# Tuning a minibinder against a bacterial acyl-CoA thioesterase

The starting design is a 79-residue minibinder that lies along an exposed β-strand of an acyl-CoA thioesterase from an Alphaproteobacteria bacterium. Every structure and binding outcome described here is computed, not measured.

Target sequence: MTITTEQIDQVDLTSIDAYKHWITETIRFADLDTLGHVNNVAFSTFYESGRVRYLSDLGTPVDTQAFVWMAVKLCIEFKAQMNWPGNVDIGSGIIRMGRTSMVVGAGLFVDGTCTSTSECVMVYVNSETSKAAEIPDDIRQRFLDKAI

Starting binder sequence: SKEYNLDISPIEDESLYEGILPKGVIEALKEAKAKEVKHGVNVMVEMEAIDKDGNLWFVVAFLGKVDGKYVAKVVMPKQ

Backbone model:
């Protein structure tokens, strides 16, 4: 059973109200480029933190399981620079779910202003064979209950 | 690692990039260009790709507009 595509197609990832799951990370001096702004690769690291916590909180812990979620594509849009010092709030949620995959939508917010959005394609993988596997119904329902 | 600075303004014509980039990267660049055109923002793509010879690549592509052209800086880690 898949969630309807109409709900997913209407998501505005730049809106704080799009997200039900949140974490906050501290911007580190080491995240800066030579011009004093948070470097573009560090945006990926912030998204990884949000994504791992999101997966863990929904009951799919990342350690020692026969099946794992694997990120296979991350597409990031840069809306504004981020600066040190400060904190970034990271919102995450499912925007699409397929038979063996899902897409996690996310946004970065500094003081309530969206600085970036992203979409990450995640594949449910048998860790022994490295092949995509069908998402079990109970896991599917957990993510759909927290979809954007 | 290998690095390419590519004019991707004609990325819709995939044949121009066959033999240079894996098909999955070409498709990702088309999608990223569409996002840049629609939203007027820089885009970065991180992905795995398989080339025509079956080799696995980890790819980072940075897309922006330079001097009226759509340009991608594609960085592939050493295999």
């Amino acid at each position: 059973m898949t969630i309807t595509t109409e709900q997913i197609d209407q998501v505005d990832l730049t809106s704080i109200d799009a997200y039900k799951h949140w974490i906050t990370e501290t911007i580190r001096f080491a995240d800066l480029d030579t011009l004093g702004h948070v470097n573009n690769v560090a945006f990926s690291t912030f998204y990884e933190s949000g994504r791992v916590r999101y997966l863990s909180d929904l009951g799919t812990p990342v350690d020692t399981q026969a099946f794992v979620w694997m990120a296979v594509k991350l597409c990031i849009e840069f809306k504004a620079q981020m600066n040190w010092p400060g904190n970034v709030d990271i919102g995450s949620g499912i925007i699409r779910m397929g038979r063996t995959s899902m897409v996690v939508g996310a946004g970065l917010f500094v003081d309530g202003t969206c600085t970036s959005t992203s979409e990450c394609v995640m594949v449910y993988v048998n860790s022994e064979t490295s092949k995509a596997a069908e998402i079990p119904d109970d896991i599917r329902q957990r993510f759909l209950d927290k979809a954007i | 690692s290998k690095e390419y600075n590519l004019d991707i303004s004609p990325i819709e014509d995939e044949s121009l990039y066959e033999g240079i980039l894996p098909k999955g990267v070409i498709e990702a660049l088309k999608e990223a260009k569409a996002k840049e055109v629609k939203h007027g923002v820089n885009v970065m793509v991180e992905m795995e790709a398989i080339d025509k010879d079956g080799n696995l690549w980890f790819v980072v592509a940075f897309l922006g507009k330079v001097d009226g052209k759509y340009v991608a800086k594609v960085v592939m880690p050493k295999q």

The binder's second strand pairs with the target through backbone hydrogen bonds: binder Asn42, Met44, Glu46 and Glu48 meet target Phe78, Ile76, Leu74 and Val72, respectively. On one face of this shared sheet, binder Met44 packs against target Asn40, Ile76 and Phe78, while binder Glu46 touches target Leu74 and hydrogen-bonds to target Ser44. On the other, binder Val45 and Met47 rest against target Lys73.

The binder's first helix adds two salt bridges, from Glu31 to target Lys73 and from Lys35 to target Glu119. Its His39 hydrogen-bonds to target Glu77, which the binder's loop residue Val41 also touches. This design is the initial running best.

## Candidate 1: F62L

The binder bearing F62L is predicted to engage the target far less tightly than the running best does. Phe62, on the binder's third strand, only grazes target Asn40 and Val41, yet with leucine there the complex has no reliable pose. Such faint contacts do not explain so large a loss.

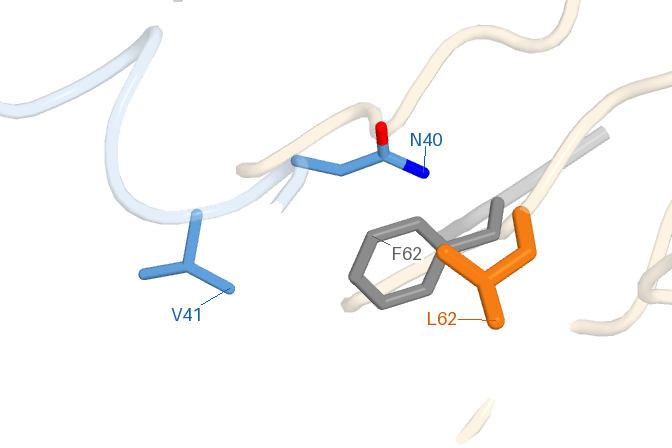
F62L laid onto the earlier pose near target Asn40 and Val41, with the old side chain gray, the new one orange and target residues blue. These views use one predicted model apiece and draw its polar contacts as dashes; the text counts only contacts that most of the models share.

## Candidate 2: M44I

The predicted verdict on M44I is a large loss. Binder Met44 reaches target Asn40, Ile76 and Phe78 with a long, flexible side chain. Isoleucine is also hydrophobic, but it is shorter and branches next to the backbone, so it may fit this site poorly. No dependable pose is available to check that inference.

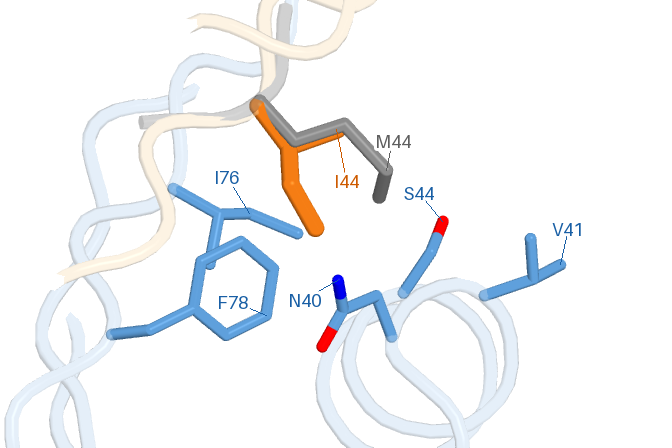
M44I laid onto the earlier pose beside target Asn40, Ile76 and Phe78.

## Candidate 3: H39Y + V43N + E46D

Predicted binding deteriorates sharply after H39Y + V43N + E46D, and the binder finds no convincing placement. Tyrosine may not reproduce the hydrogen bond from His39 to target Glu77, and aspartate, one carbon shorter than Glu46, may fall short of target Ser44. Asparagine is also less suited to a strand than valine. The three effects cannot be separated.

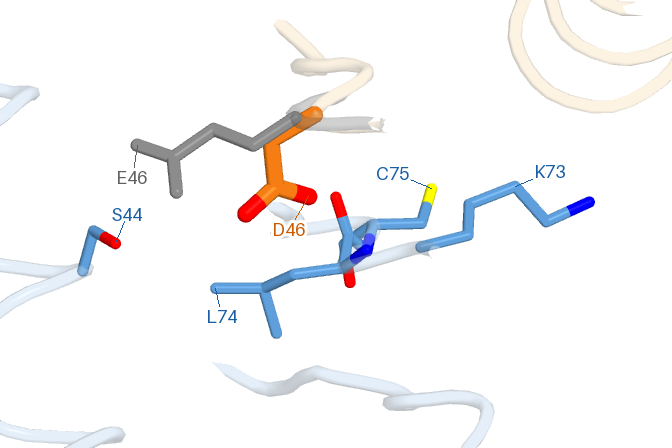
E46D laid onto the earlier pose near target Ser44 and Leu74.

## Candidate 4: M44F

With M44F, the binder is expected to hold the target far less tightly than the running best does. The complex loses its well-defined arrangement. A rigid ring plausibly cannot follow methionine's path among target Asn40, Ile76 and Phe78, which suggests that hydrophobicity alone is insufficient here.

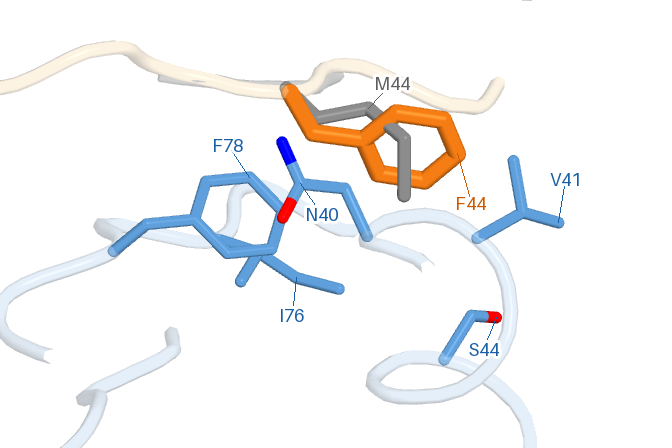
M44F beside target Asn40, Ile76 and Phe78.

## Candidate 5: K35S + V45F + E48L

For K35S + V45F + E48L, the computed verdict is a heavy loss. Serine cannot form the salt bridge that binder Lys35 makes with target Glu119, and phenylalanine adds bulk where binder Val45 meets target Lys73 and Cys75. Leucine removes a charge at the end of the paired strand. Without a trustworthy pose, no single cause can be assigned.

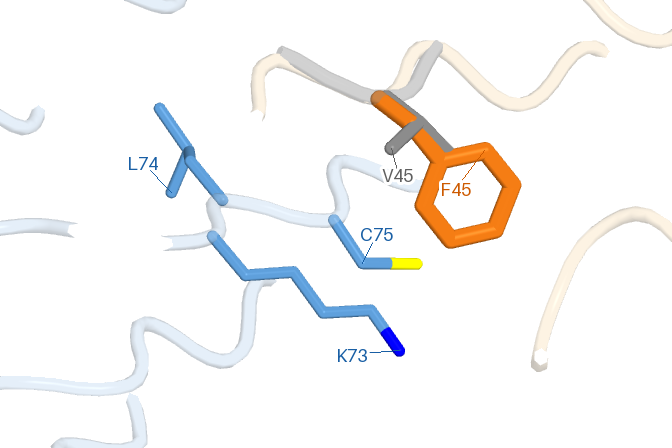
V45F next to target Lys73, Leu74 and Cys75.

## Candidate 6: E48F

Modelled binding improves after E48F. Binder residue 48 keeps its backbone hydrogen bond to target Val72. Elsewhere, binder Val41 gains packing on target Lys79, and binder Met44 loses its packing on target Ile76.

The ring makes no steady new contact, so the reason for the gain is uncertain. Phenylalanine favors strands more than glutamate does, and it may steady the pairing along this nonpolar stretch of the target. E48F is carried forward in the new running best.

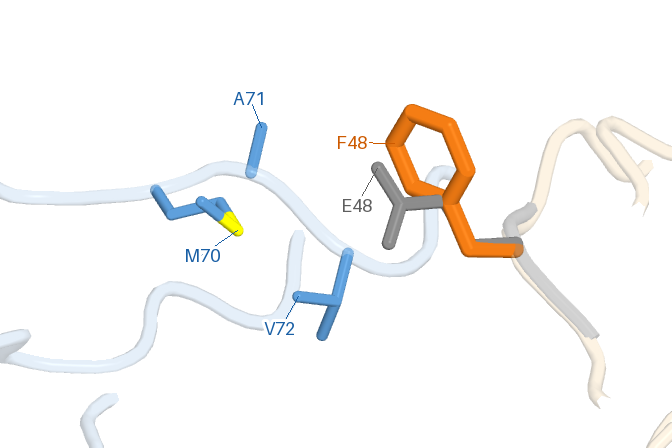
E48F near target Met70, Ala71 and Val72.

## Candidate 7: N55D + F62N + P77E

The binder carrying N55D + F62N + P77E is predicted to grip the target more tightly than the running best does. Where Phe62 barely reached target Asn40, Asn62 now hydrogen-bonds to it, pairing one polar amide with another. Binder positions 55 and 77 have no steady target contact before or after.

The new bond is an attractive explanation, although the other two mutations could act through the binder's fold or charge. All three join E48F in the running best.

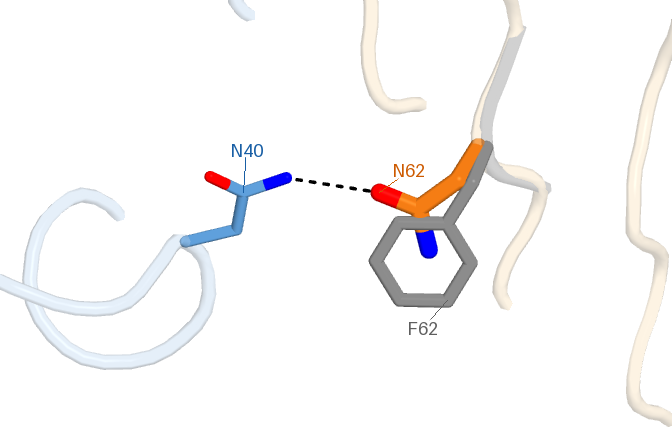
F62N beside target Asn40.

## Candidate 8: E31R + E46P + N62V

The prediction for E31R + E46P + N62V is a large loss. Each mutation removes the chemistry behind a contact, and no reliable pose remains. Arginine puts a positive charge opposite target Lys73. Proline lacks both the backbone NH used in strand pairing at target Leu74 and a polar group for target Ser44. Valine's side chain cannot hydrogen-bond to target Asn40.

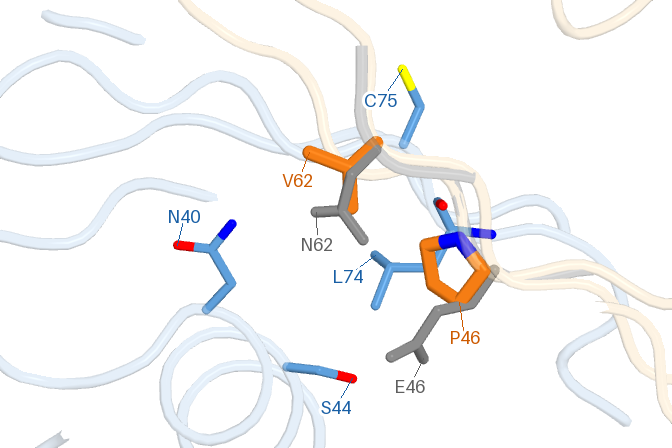
E46P and N62V laid onto the earlier pose near target Asn40, Ser44 and Leu74.

## Candidate 9: N42D + V60T + K73R

Expected binding remains comparable after N42D + V60T + K73R. Binder residue 42 bonds to target Phe78 through its backbone, which aspartate supplies just as asparagine does. Binder positions 60 and 73 stay out of steady contact with the target. These conservative mutations are tolerated but not carried forward.

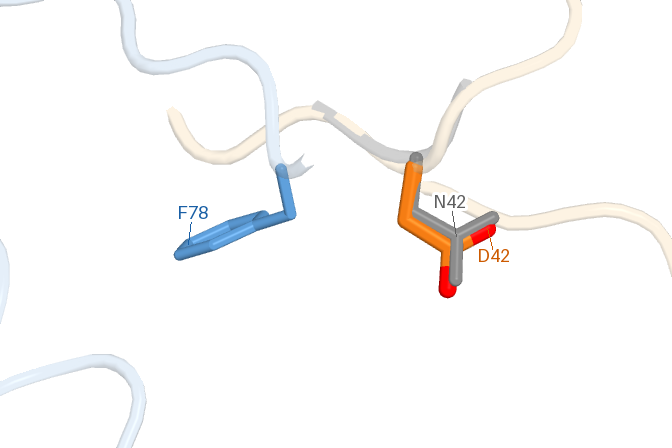
N42D beside target Phe78.

## Candidate 10: V43W

The binder bearing V43W is predicted to engage the target much more weakly than the running best does. Binder Val43 only brushes target residues 75 to 78. Tryptophan packs on target Cys75, but the hydrogen bond from binder His39 to target Glu77 disappears. The large ring probably crowds the neighboring helix, so that an added contact costs more than it returns.

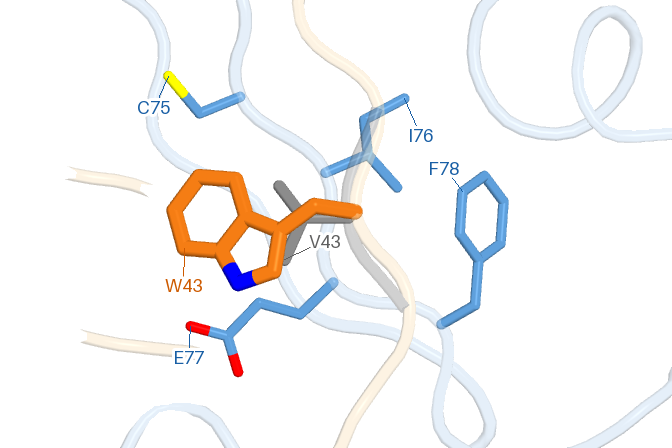
V43W alongside target Cys75, Ile76, Glu77 and Phe78.

## Candidate 11: A28Q + V43F + E46L

The modelled verdict on A28Q + V43F + E46L is a severe loss. Binder Gln28 hardly reaches the target, while Phe43 packs on target Cys75 and Glu77. Leu46 keeps the backbone bond to target Leu74 and packs there, but only touches target Ser44 where glutamate hydrogen-bonded.

The binder's helix loses both original salt bridges and the His39 hydrogen bond. A new bridge from binder Lys35 to target Glu77 and extra packing on target Ile76 and Phe78 do not compensate. The resemblance to V43W suggests that bulk at binder position 43 contributes.

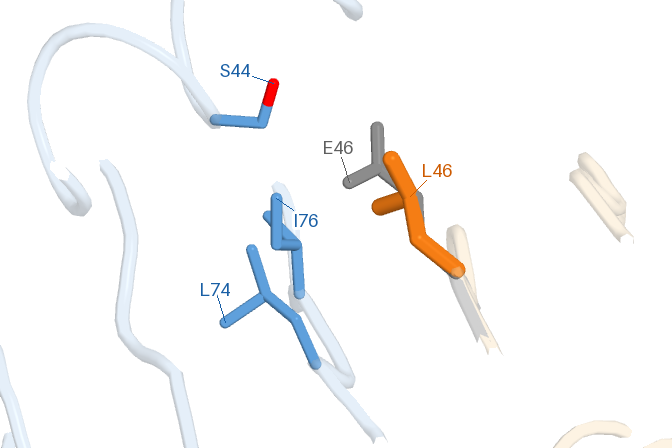
E46L among target Ser44, Leu74 and Ile76.

## Candidate 12: E31K + V45S + E46P

Computed binding falls steeply after E31K + V45S + E46P, leaving no credible pose. Lysine at binder position 31 should repel target Lys73, and serine offers that residue less packing surface than valine does. Proline again interrupts the paired strand. Because charge reversal and proline appear together, as in candidate 8, their separate costs are unknown.

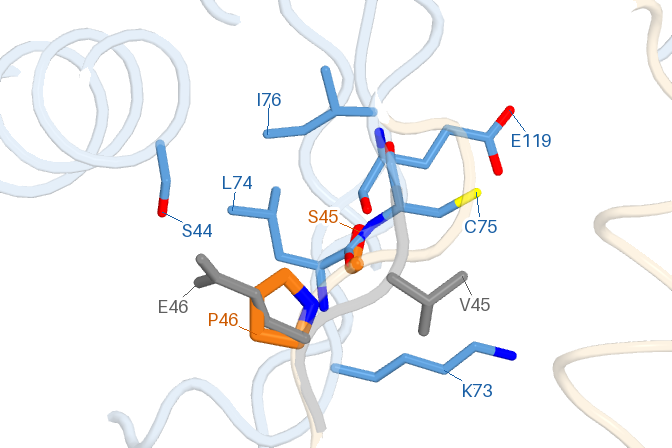
E46P and V45S laid onto the earlier pose near target Ser44, Lys73, Leu74 and Cys75.

## Candidate 13: N62D

With N62D, the binder is expected to engage the target about as tightly as the running best does. Aspartate matches asparagine in size and preserves the hydrogen bond to target Asn40. A short side chain that accepts a hydrogen bond seems sufficient, whether charged or neutral. The running best keeps Asn62.

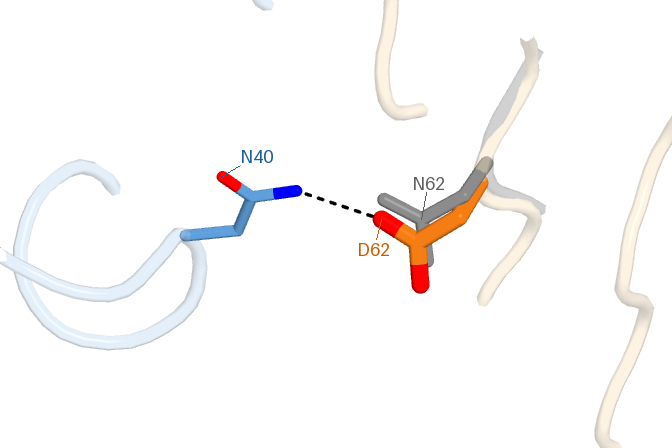
N62D beside target Asn40.

## Candidate 14: K35E + M44F + N62K

K35E + M44F + N62K brings a large predicted loss. No dependable placement emerges. Glutamate at binder position 35 would face two like charges, target Glu77 and Glu119. Lysine at position 62 is much longer than the residues that bond to target Asn40, and M44F was already costly alone in the starting design. Any of the three could contribute.

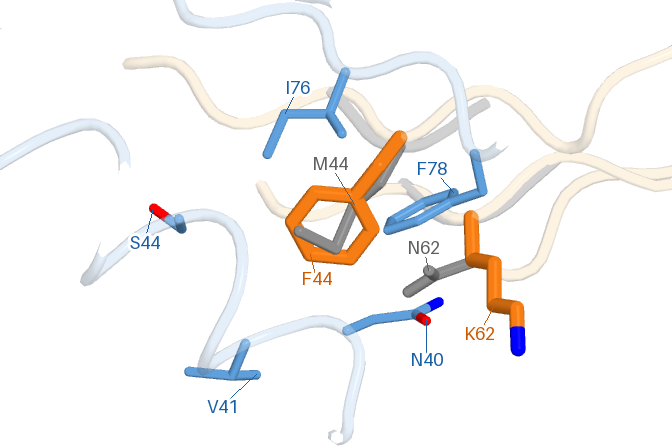
M44F and N62K laid onto the earlier pose near target Asn40, Ile76 and Phe78.

## Candidate 15: V41A + M44L + M47V

Predicted binding deteriorates after V41A + M44L + M47V. Binder Ala41 is too small to keep valine's packing on target Glu77. Leu44 contacts target Asn40, Ile76 and Phe78, and Val47 still touches target Lys73.

Binder Glu46 gains packing on target Leu74, but binder Val45 leaves target Lys73, and binder Asn62 loses its bond to target Asn40. The three smaller or shorter side chains may together shift how the binder sits.

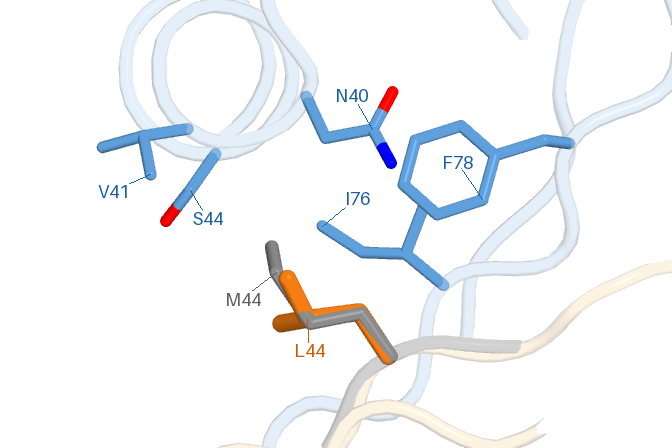
M44L among target Asn40, Ile76 and Phe78.

## Candidate 16: M44L + E46M + M47F

The binder bearing M44L + E46M + M47F is predicted to hold the target far less tightly than the running best does. Here binder Leu44 packs on target Ile76 and Phe78 but misses Asn40. Met46 keeps the backbone bond to target Leu74 and gives up the hydrogen bond to target Ser44. Phe47 still meets target Lys73, but binder Phe48 loses its backbone bond to target Val72, suggesting that this end of the strand loosens.

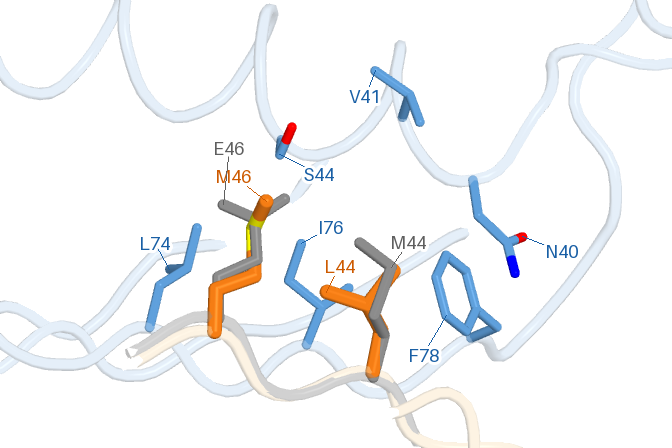
M44L and E46M near target Asn40, Ser44, Leu74, Ile76 and Phe78.

## Candidate 17: M44F

The computed verdict on M44F, now made in the current running best, is a loss. This time a pose survives. The ring packs on target Ile76 and Phe78, and the backbone bond to target Ile76 holds, but contact with target Asn40 is gone. Binder Val45 also loses its packing on target Lys73. The penalty is milder than in candidate 4, perhaps because the improved binder better absorbs a poor fit.

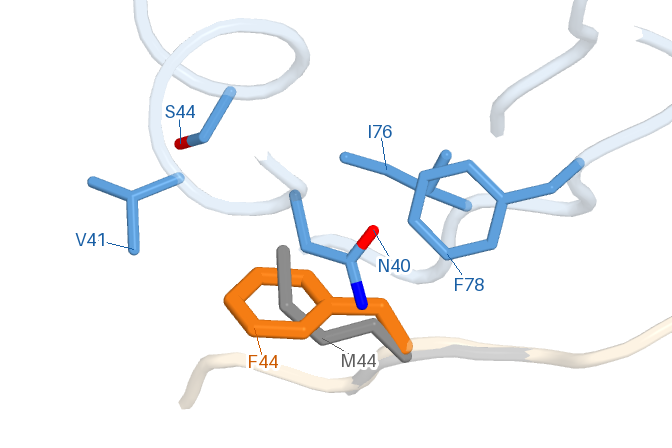
M44F near target Asn40, Ile76 and Phe78.

## What this target wants from a binder

The best design overall is candidate 7, which carries E48F + N55D + F62N + P77E. It is predicted to bind far better than the starting design, with a confidently modelled interface.

Final binder sequence: SKEYNLDISPIEDESLYEGILPKGVIEALKEAKAKEVKHGVNVMVEMFAIDKDGDLWFVVANLGKVDGKYVAKVVMEKQ

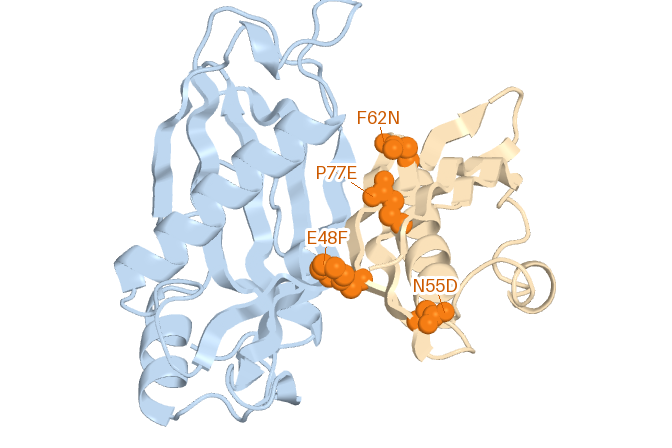
The final complex, with the target pale blue, the binder pale orange and the side chains that differ from the start as orange spheres.

The predictions favor an unbroken binder strand whose positions 42, 44, 46 and 48 pair with target Phe78, Ile76, Leu74 and Val72. Along it, they prefer flexible methionine at 44, glutamate at 46 to reach target Ser44, and phenylalanine over glutamate at 48. Nonpolar Val45 and Met47 cover target Lys73, and a short polar residue at binder position 62, asparagine or aspartate, meets target Asn40.

On the helix, the favored designs keep an acid at 31 for target Lys73, a base at 35 for target Glu119, and histidine at 39 for target Glu77, with binder Val41 packing nearby.

Single mutations argue against tryptophan at binder position 43, isoleucine or phenylalanine at 44, and leucine at 62. Proline in the paired strand, reversed helix charges and nonpolar residues at 46 also look unfavorable, though they appear only in combinations. Throughout, extra hydrophobic contact is not predicted to pay when it comes at the expense of the strand pairing or the polar contacts around it.